# Substitutions in a minibinder against a cupin domain

A tyrosine on a β-strand near the N-terminus was the landmark of this site, which also held a patch of nonpolar side chains and several acidic ones. The target was an (S)-ureidoglycine aminohydrolase cupin domain-containing protein from Pseudomonadota, and the binder was a helical protein of 89 residues.

Target sequence: MDVSSITDAFAPSGEPTQYRVSPEKLISGDPLHTLTPGFASPCGRFSTGIWESTPGCWHVAYTEAEYCEILAGISVITDLDGNRKTLRAGHRFVIPPGFRGTWEVVEHTRKIFVAYDEQPPE

Starting binder: NRNRRLMSRKEIMEAVVRLVEKEGINPKDLFNRRIRRRVQRQFENTRAEDVREVIKEVERDPKLDQRTKNKAKFILRFILKLAERRERQ

This is the structural model for those sequences.
């Protein structure tokens, strides 16, 4: 195996896809998401991508650990107790599995993410 | 038993549209373990050729709105990668 097997982690592996948040998750605004898939391991437990959204707010619930780095914009993540984190370009963080709360995009936000499914395969 | 029969193109189309329109599945939800495994299982009996044709059918279907088309194609591309992997083995 040589260096040609080393790939750009966020080079698109498929078409960017735009979509609106599902009505049951939506809190406010009309956020338009764009998702560009990157790398995915053969087992599907490790994957990367680029995600963007226009302003709005919606419910989130995570089952995978998700590393994130904000590339542009301003977002606020809020937990179930109302505690907030403001997220700006250059912030790098991990959302743990089991986190529930809301994600608000204040200014069009672009991030990279890496998702890892900690559950072993059945 | 999992080898009984392949999904037809009609069945693939109906199933993916239901995921999007009735169940509200979004592209980012494929990064959720429960949803990802469910989609994998639901479409495991598909041929890559049929999935490629369904992607084309979704794009040209005048009855589907563009938001449904975008979500459905994203899910179908995921299914296609799985089918292609199975066929290379």
């Amino acid at each position: 195996m040589d260096v040609s097997s080393i790939t750009d982690a966020f080079a698109p592996s498929g078409e960017p896809t735009q979509y609106r948040v599902s009505p049951e998750k939506l809190i406010s605004g009309d956020p338009l998401h764009t998702l560009t898939p990157g790398f995915a391991s053969p087992c599907g437990r490790f994957s990367t991508g680029i995600w963007e959204s226009t302003p709005g707010c919606w419910h989130v619930a995570y089952t995978e650990a998700e590393y994130c780095e904000i590339l542009a914009g301003i977002s606020v993540i809020t937990d179930l107790d109302g505690n907030r984190k403001t997220l700006r370009a250059g912030h790098r963080f991990v959302i743990p599995p089991g986190f529930r709360g809301t994600w608000e995009v204040v200014e069009h936000t672009r991030k990279i993410f890496v998702a890892y499914d900690e559950q072993p395969p059945e | 038993n999992r080898n009984r029969r392949l999904m037809s193109r009609k069945e693939i189309m109906e199933a993916v549209v239901r995921l999007v329109e009735k169940e509200g599945i979004n592209p980012k939800d494929l990064f959720n373990r429960r949803i990802r495994r469910r989609v994998q299982r639901q479409f495991e009996n598909t041929r890559a050729e049929d999935v490629r044709e369904v992607i084309k059918e979704v794009e040209r279907d005048p009855k589907l709105d563009q938001r449904t088309k975008n979500k459905a194609k994203f899910i179908l591309r995921f299914i296609l990668k799985l089918a292609e992997r199975r066929e290379r083995q």

All structures and outcomes below were predicted by computation, and none was measured in the laboratory. Each mutant was made from, and compared with, the best design up to that point, called the parent.

## K28F

Lys28, in the binder's second helix, became phenylalanine. The starting design could not be placed reliably on the target, so the lysine had no assignable partners. Predicted affinity stayed about the same, and the parent was retained. With an aromatic ring in place of the charge, the binding mode remained uncertain.

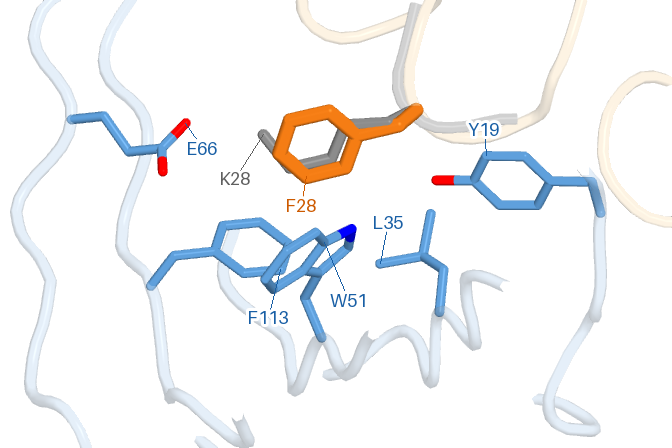
K28F near target Tyr19, Trp51, Glu66 and Phe113, with the old side chain in gray, the new one in orange and target residues in blue. Only one of the repeated predictions is pictured each time, with dashes for its possible hydrogen bonds; the text counts only contacts that most of the models share.

## F31L

Leucine replaced Phe31, another helix 2 residue whose contacts were still undefined. The predicted effect was negative, and the substitution was dropped. A smaller, branched side chain may have offered less useful nonpolar surface, but neither complex was modelled well enough to tell.

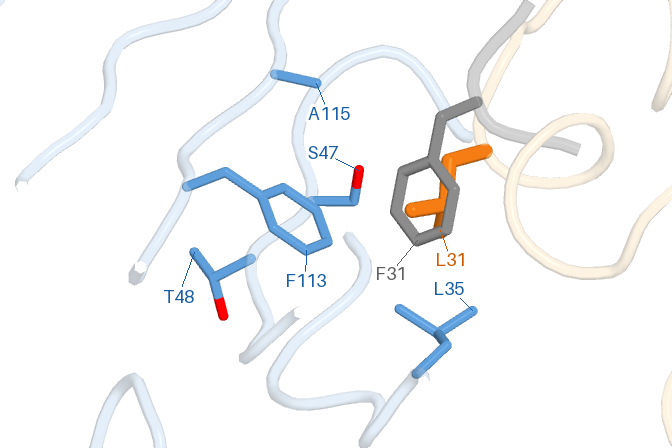
F31L beside target Leu35, Ser47, Phe113 and Ala115.

## N26V

Asn26, in the loop before helix 2 and likewise without assignable contacts, was changed to valine. The modelled interface improved, and this mutant became the parent. The binder now took a defined position, with Val26 resting against target Tyr19. A compact nonpolar side chain probably suited the aromatic ring better than an amide, which is costly to strip of water.

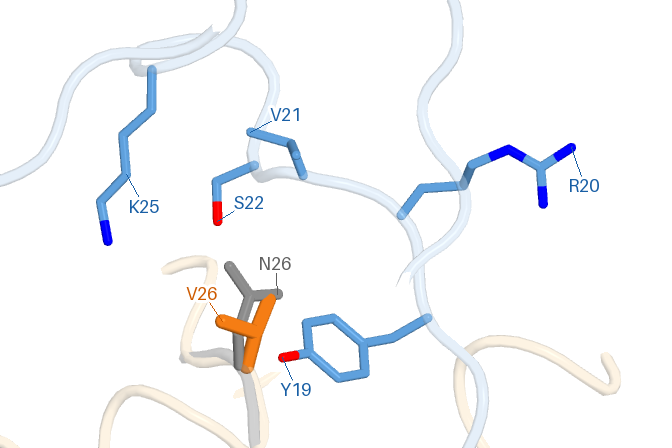
N26V near target Tyr19, Val21 and Ser22.

## R36Y

Arg36 in helix 3, which formed salt bridges with target Glu64 and Asp117, was replaced by tyrosine. Predicted affinity was far lower, so the arginine stayed. The mutant had no dependable placement, plausibly because a neutral ring could not supply the positive charge that complemented this acidic region.

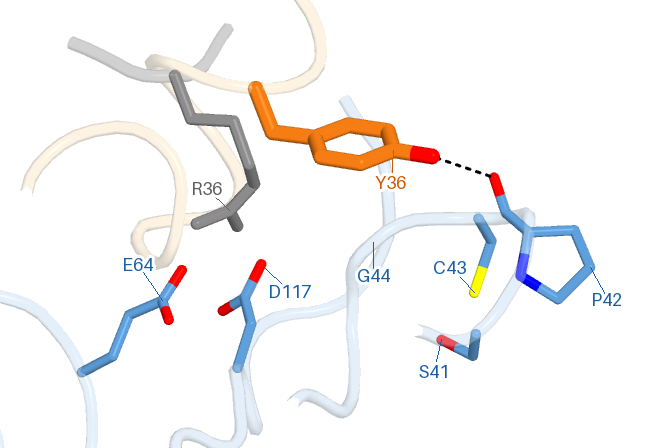
R36Y with target Gly44, Glu64 and Asp117.

## R33L, R36V, N70R and F74V

In helix 3, Arg33 became leucine and Arg36 valine; in helix 5, Asn70 became arginine and Phe74 valine. Both original arginines had paired with target Asp117, and Arg33 also made hydrogen bonds to Thr63, Glu64 and Gln119. Asn70 had grazed target Thr17 and Gln18, while Phe74 lay against Thr17, Leu35 and Pro37.

The set was predicted to destabilize the complex greatly and was discarded. No reliable binding mode remained. Lost charge pairing and lost aromatic packing could both have contributed.

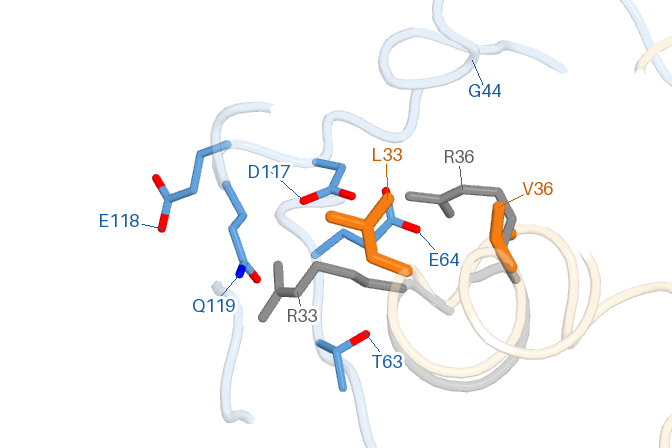
R33L and R36V, laid onto the parent's pose, near target Thr63, Glu64, Asp117 and Gln119.

## E23G, R36K, R37S and K71R

This mutant altered Glu23 in helix 1, which had no lasting target contact, along with Arg36 and Arg37 in helix 3, both paired with target Asp117, and Lys71 in helix 5, which leaned on target Tyr19. The predicted effect was strongly negative, and the parent stood. The binder's position became uncertain even though two of the substitutions conserved charge, and no single one could be blamed.

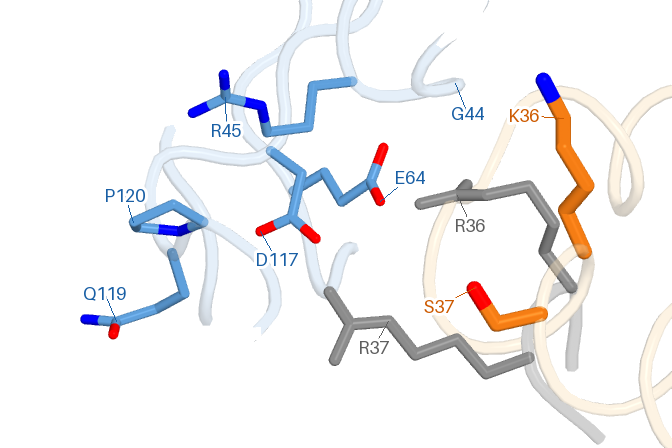
R36K and R37S near target Glu64, Asp117 and Gln119.

## R33H

Histidine replaced binder Arg33, which had engaged target Thr63, Glu64, Asp117 and Gln119. The modelled interface was about as good as before, and the substitution was not kept. His33 lay against target Gly44, Arg45 and Asp117, with hydrogen bonds to Asp117 and the Cys43 backbone. Binder Phe31 gained packing, while Arg36 lost its salt bridge to target Glu64. Gains and losses apparently balanced.

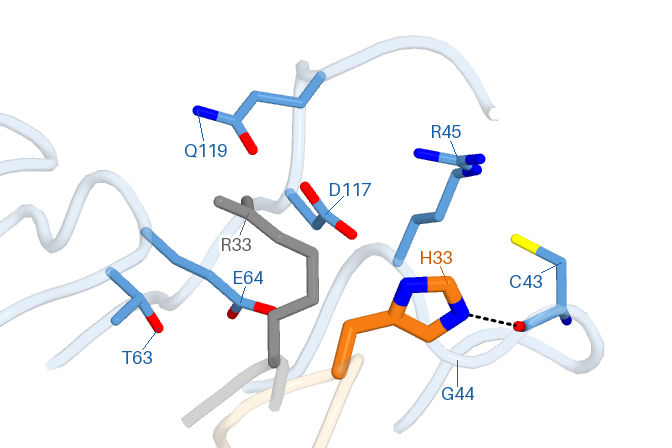
R33H among target Cys43, Gly44, Arg45, Glu64 and Asp117.

## R67N

Arg67 in helix 5, which sat close to target Arg20, became asparagine. Predicted affinity was much higher, and the mutant took over as parent. Asn67 formed a hydrogen bond to the Arg20 backbone, and binder Asn70 and Lys71 gained bonds to the target backbone at Gln18 and Arg20, respectively. A few contacts elsewhere were lost. Removing the repulsion between two positive charges probably let helix 5 settle along this stretch.

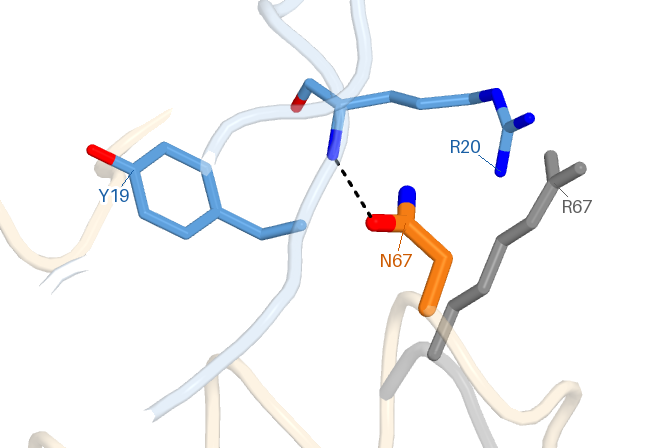
R67N beside target Tyr19 and Arg20.

## F31M, N32S, R33Y and Q42R

These substitutions ran from helix 2 into helix 3. Binder Phe31 had contacted target Leu35, Ser47, Phe113 and Ala115; Asn32 had bonded to Thr63, and Arg33 to Glu64, Asp117 and Gln119. Binder Gln42 had no persistent partner.

Together they were predicted to stabilize the complex, and all four were carried forward. Met31 fitted against target Leu35, Pro37 and Phe113 and made a backbone hydrogen bond to Ser47. Tyr33 covered target Gly44, Arg45 and Asp117, Ser32 made only slight contact, and Arg42 made none that lasted. Binder Arg34 gained a salt bridge to Asp117, while Arg36 lost its bridge to Glu64. A flexible methionine and a broad ring may have matched the surface better, but their contributions were not separated.

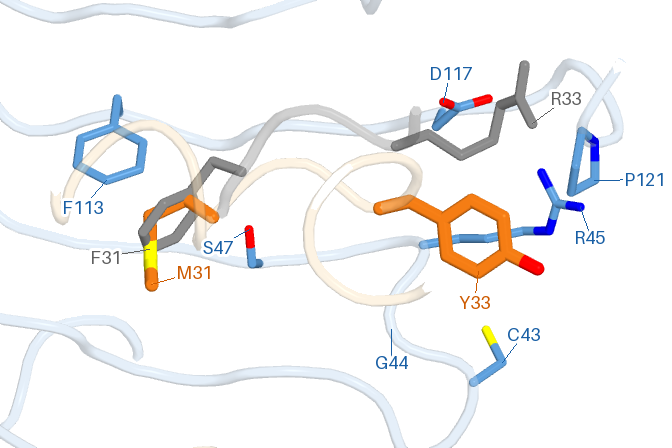
F31M and R33Y with target Gly44, Arg45, Ser47, Phe113 and Asp117.

## R34K

Lysine took the place of Arg34, the helix 3 residue now paired with target Asp117. The predicted effect was neutral, leaving the parent in place. Lys34 preserved the salt bridge and added a backbone hydrogen bond to target Glu64, suggesting that either positive side chain could serve.

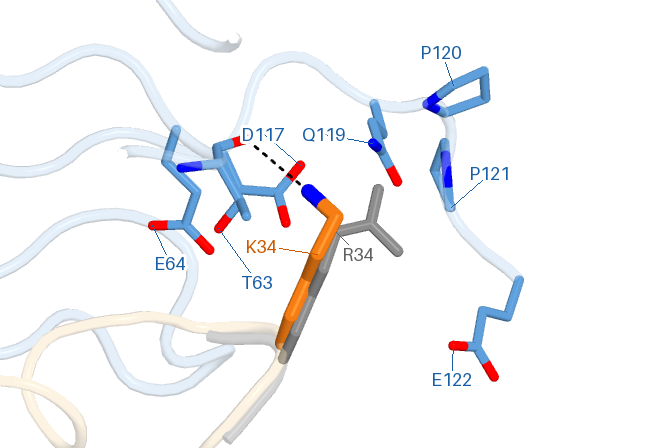
R34K near target Glu64, Asp117 and Gln119.

## K71I

Binder Lys71, which rested on target Tyr19 and bonded to the Arg20 backbone, became isoleucine. Predicted affinity hardly moved, and lysine was retained. Ile71 kept the ring contact without the hydrogen bond. Binder Pro27 gained contact with target Leu35, while Gly24 lost its bond to Ser22. The lysine's nonpolar stem may have mattered more than its charged tip.

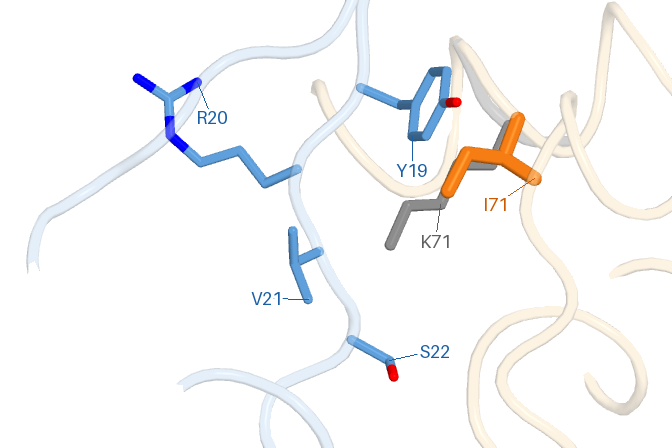
K71I beside target Tyr19, Arg20 and Ser22.

## S32H

Ser32, in the loop between helices 2 and 3, only brushed target Thr63 and Glu64 before it was changed to histidine. The modelled interface neither improved nor deteriorated appreciably, so the parent stayed. His32 lay against target Glu64 and bonded to Glu66. These polar contacts perhaps did little more than replace interactions with water.

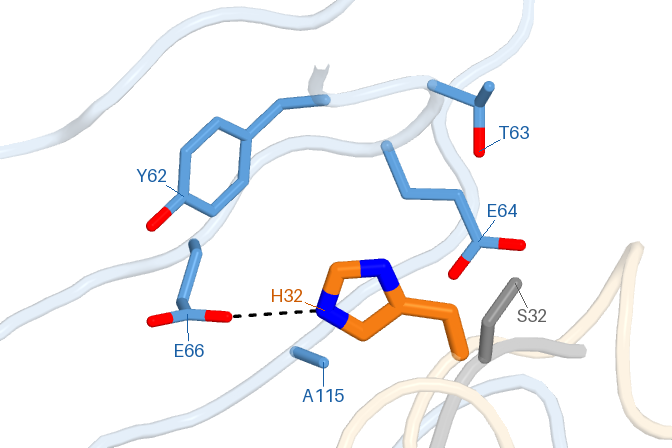
S32H near target Thr63, Glu64 and Glu66.

## K28Y, R36S, R37M and K71W

Four basic binder residues were exchanged for neutral ones. Lys28 had paired with target Glu66 and touched Phe113, close to the like charge of Lys111. Arg36 by now only skimmed target Ala40, Gly44 and Ser47, Arg37 had no regular partner, and Lys71 contacted Tyr19 and Arg20.

The modelled interface deteriorated sharply, and the set was rejected. Yet Tyr28 lay against target Trp51 and Phe113 and bonded to Glu66 and Lys111, and Trp71 met Tyr19 and Arg20. Ser36 and Met37 made no stable contacts. Lost positive charge or added bulk may have outweighed the new interactions.

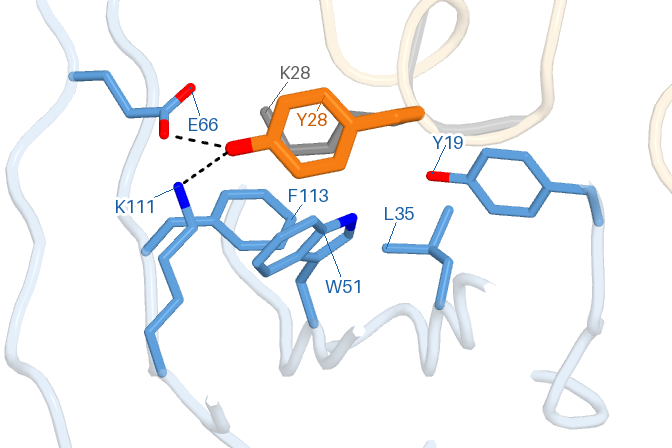
K28Y among target Trp51, Glu66, Lys111 and Phe113.

## P27S

Serine replaced Pro27, which sat at the start of helix 2 against target Tyr19. Predicted affinity was lower, and proline was kept. Ser27 still touched the tyrosine, so the contacts did not readily explain the decline. Proline's rigid, nonpolar ring may have both steadied the helix start and suited the aromatic surface.

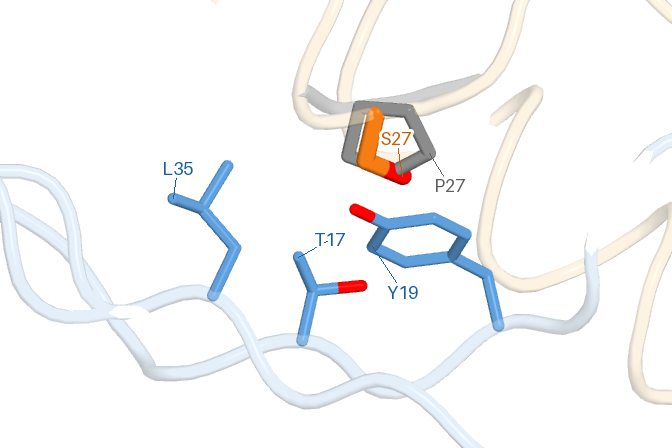
P27S near target Thr17, Tyr19 and Leu35.

## R36E

Glutamate reversed the charge of binder Arg36, which was in light contact with target Ala40, Gly44 and Ser47. This was predicted to destabilize the complex severely and was not adopted. The mutant could no longer be positioned with confidence. Such faint contacts hardly accounted for so large a loss; longer-range repulsion from target Glu64 and Asp117 was a likelier cause.

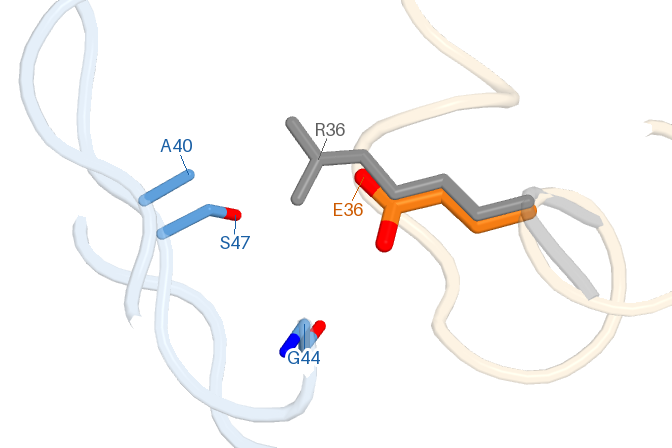
R36E, laid onto the parent's pose, with target Ala40, Gly44 and Ser47.

## G24H, V26Y, P27V and R34V

Three substitutions clustered at the turn into helix 2, where Gly24 made a backbone hydrogen bond to target Ser22 and both Val26 and Pro27 touched Tyr19. The fourth replaced Arg34, the partner of target Asp117. Predicted affinity fell steeply, and the parent was unchanged. No trustworthy arrangement of the complex emerged. Larger side chains may have distorted the turn while a salt bridge was removed, though the effects could not be disentangled.

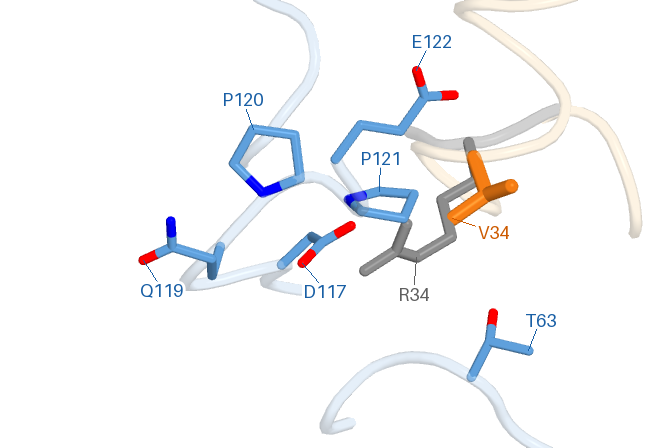
R34V near target Thr63, Asp117 and Gln119.

## N70Y

Asn70 in helix 5, hydrogen-bonded to the backbone of target Gln18, became tyrosine. The predicted effect was large and negative, so asparagine remained. Tyr70 lost that bond and made only glancing contact with target Thr17 and Gln18. A short amide probably fitted beside the strand in a way the long ring could not.

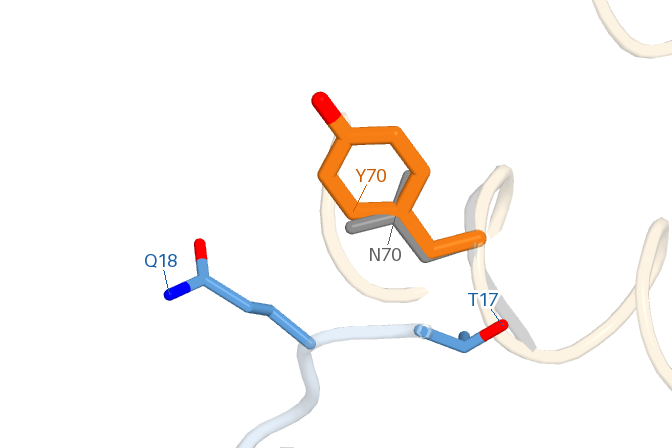
N70Y beside target Thr17 and Gln18.

## K71W

Tryptophan was introduced alone at binder Lys71, the neighbor of target Tyr19 and Arg20. The modelled interface deteriorated greatly, and the mutant was set aside. Trp71 still touched Tyr19 but lacked the bond to the Arg20 backbone. Since isoleucine had given up the same bond and charge without penalty, bulk was the more plausible problem. It may also have hurt the earlier combination containing K71W.

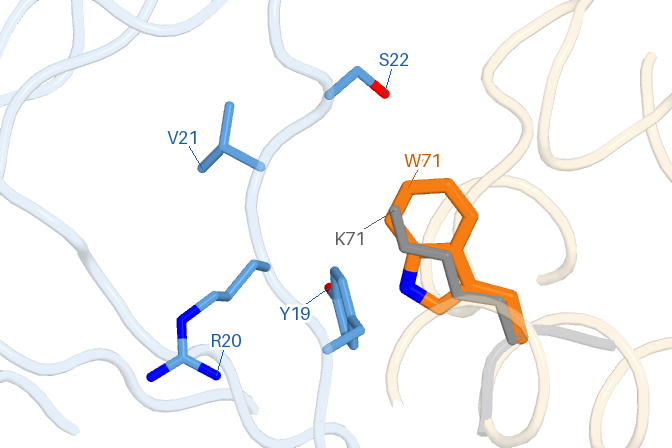
K71W with target Tyr19, Arg20, Val21 and Ser22.

## S32N

Binder Ser32, in marginal contact with target Thr63 and Glu64, was returned to the original asparagine. Predicted affinity was essentially unchanged, and serine stayed. Asn32 bonded to Thr63 and lay against Glu64 to no evident benefit, suggesting that N32S had added little to the combination that introduced it.

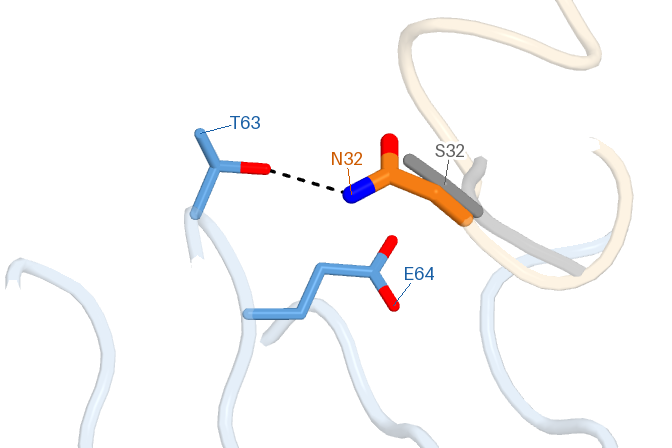
S32N beside target Thr63 and Glu64.

## The final design: N26V, F31M, N32S, R33Y, Q42R and R67N

The best design overall carried these six substitutions. Its interface was modelled with confidence, and its predicted affinity was far higher than that of the start.

Final binder: NRNRRLMSRKEIMEAVVRLVEKEGIVPKDLMSYRIRRRVQRRFENTRAEDVREVIKEVERDPKLDQNTKNKAKFILRFILKLAERRERQ

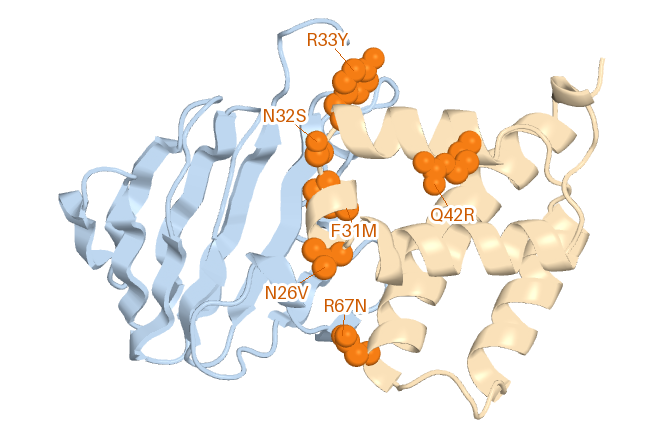
The whole final complex, with the target in pale blue, the binder in pale orange and side chains that differ from the start as orange spheres.

## What the predictions favored

Around target Tyr19, the predictions favored modestly sized side chains offering nonpolar surface: binder Val26, Pro27, and lysine or isoleucine at 71. Serine at 27 and especially tryptophan at 71 were disfavored. Next to these, the short amides of binder Asn67 and Asn70 bonded to the target backbone. Arginine at 67, facing target Arg20, and tyrosine at 70 were choices to avoid.

Binder Met31 and Phe74 covered the nonpolar patch around target Leu35 and Pro37, though neither was assessed alone, and leucine at 31 fared worse than phenylalanine in the starting design. At the edge of that patch, binder Lys28 touched target Phe113 and paired with Glu66.

Near target Glu64 and Asp117, the models favored positive charge on the binder: arginine or lysine at 34, and arginine rather than tyrosine or glutamate at 36, where a charge reversal was costly even when direct contacts were slight. Position 33 accommodated arginine, histidine or tyrosine, and position 32 tolerated serine, histidine or asparagine, with no predicted gain from extra hydrogen bonds there.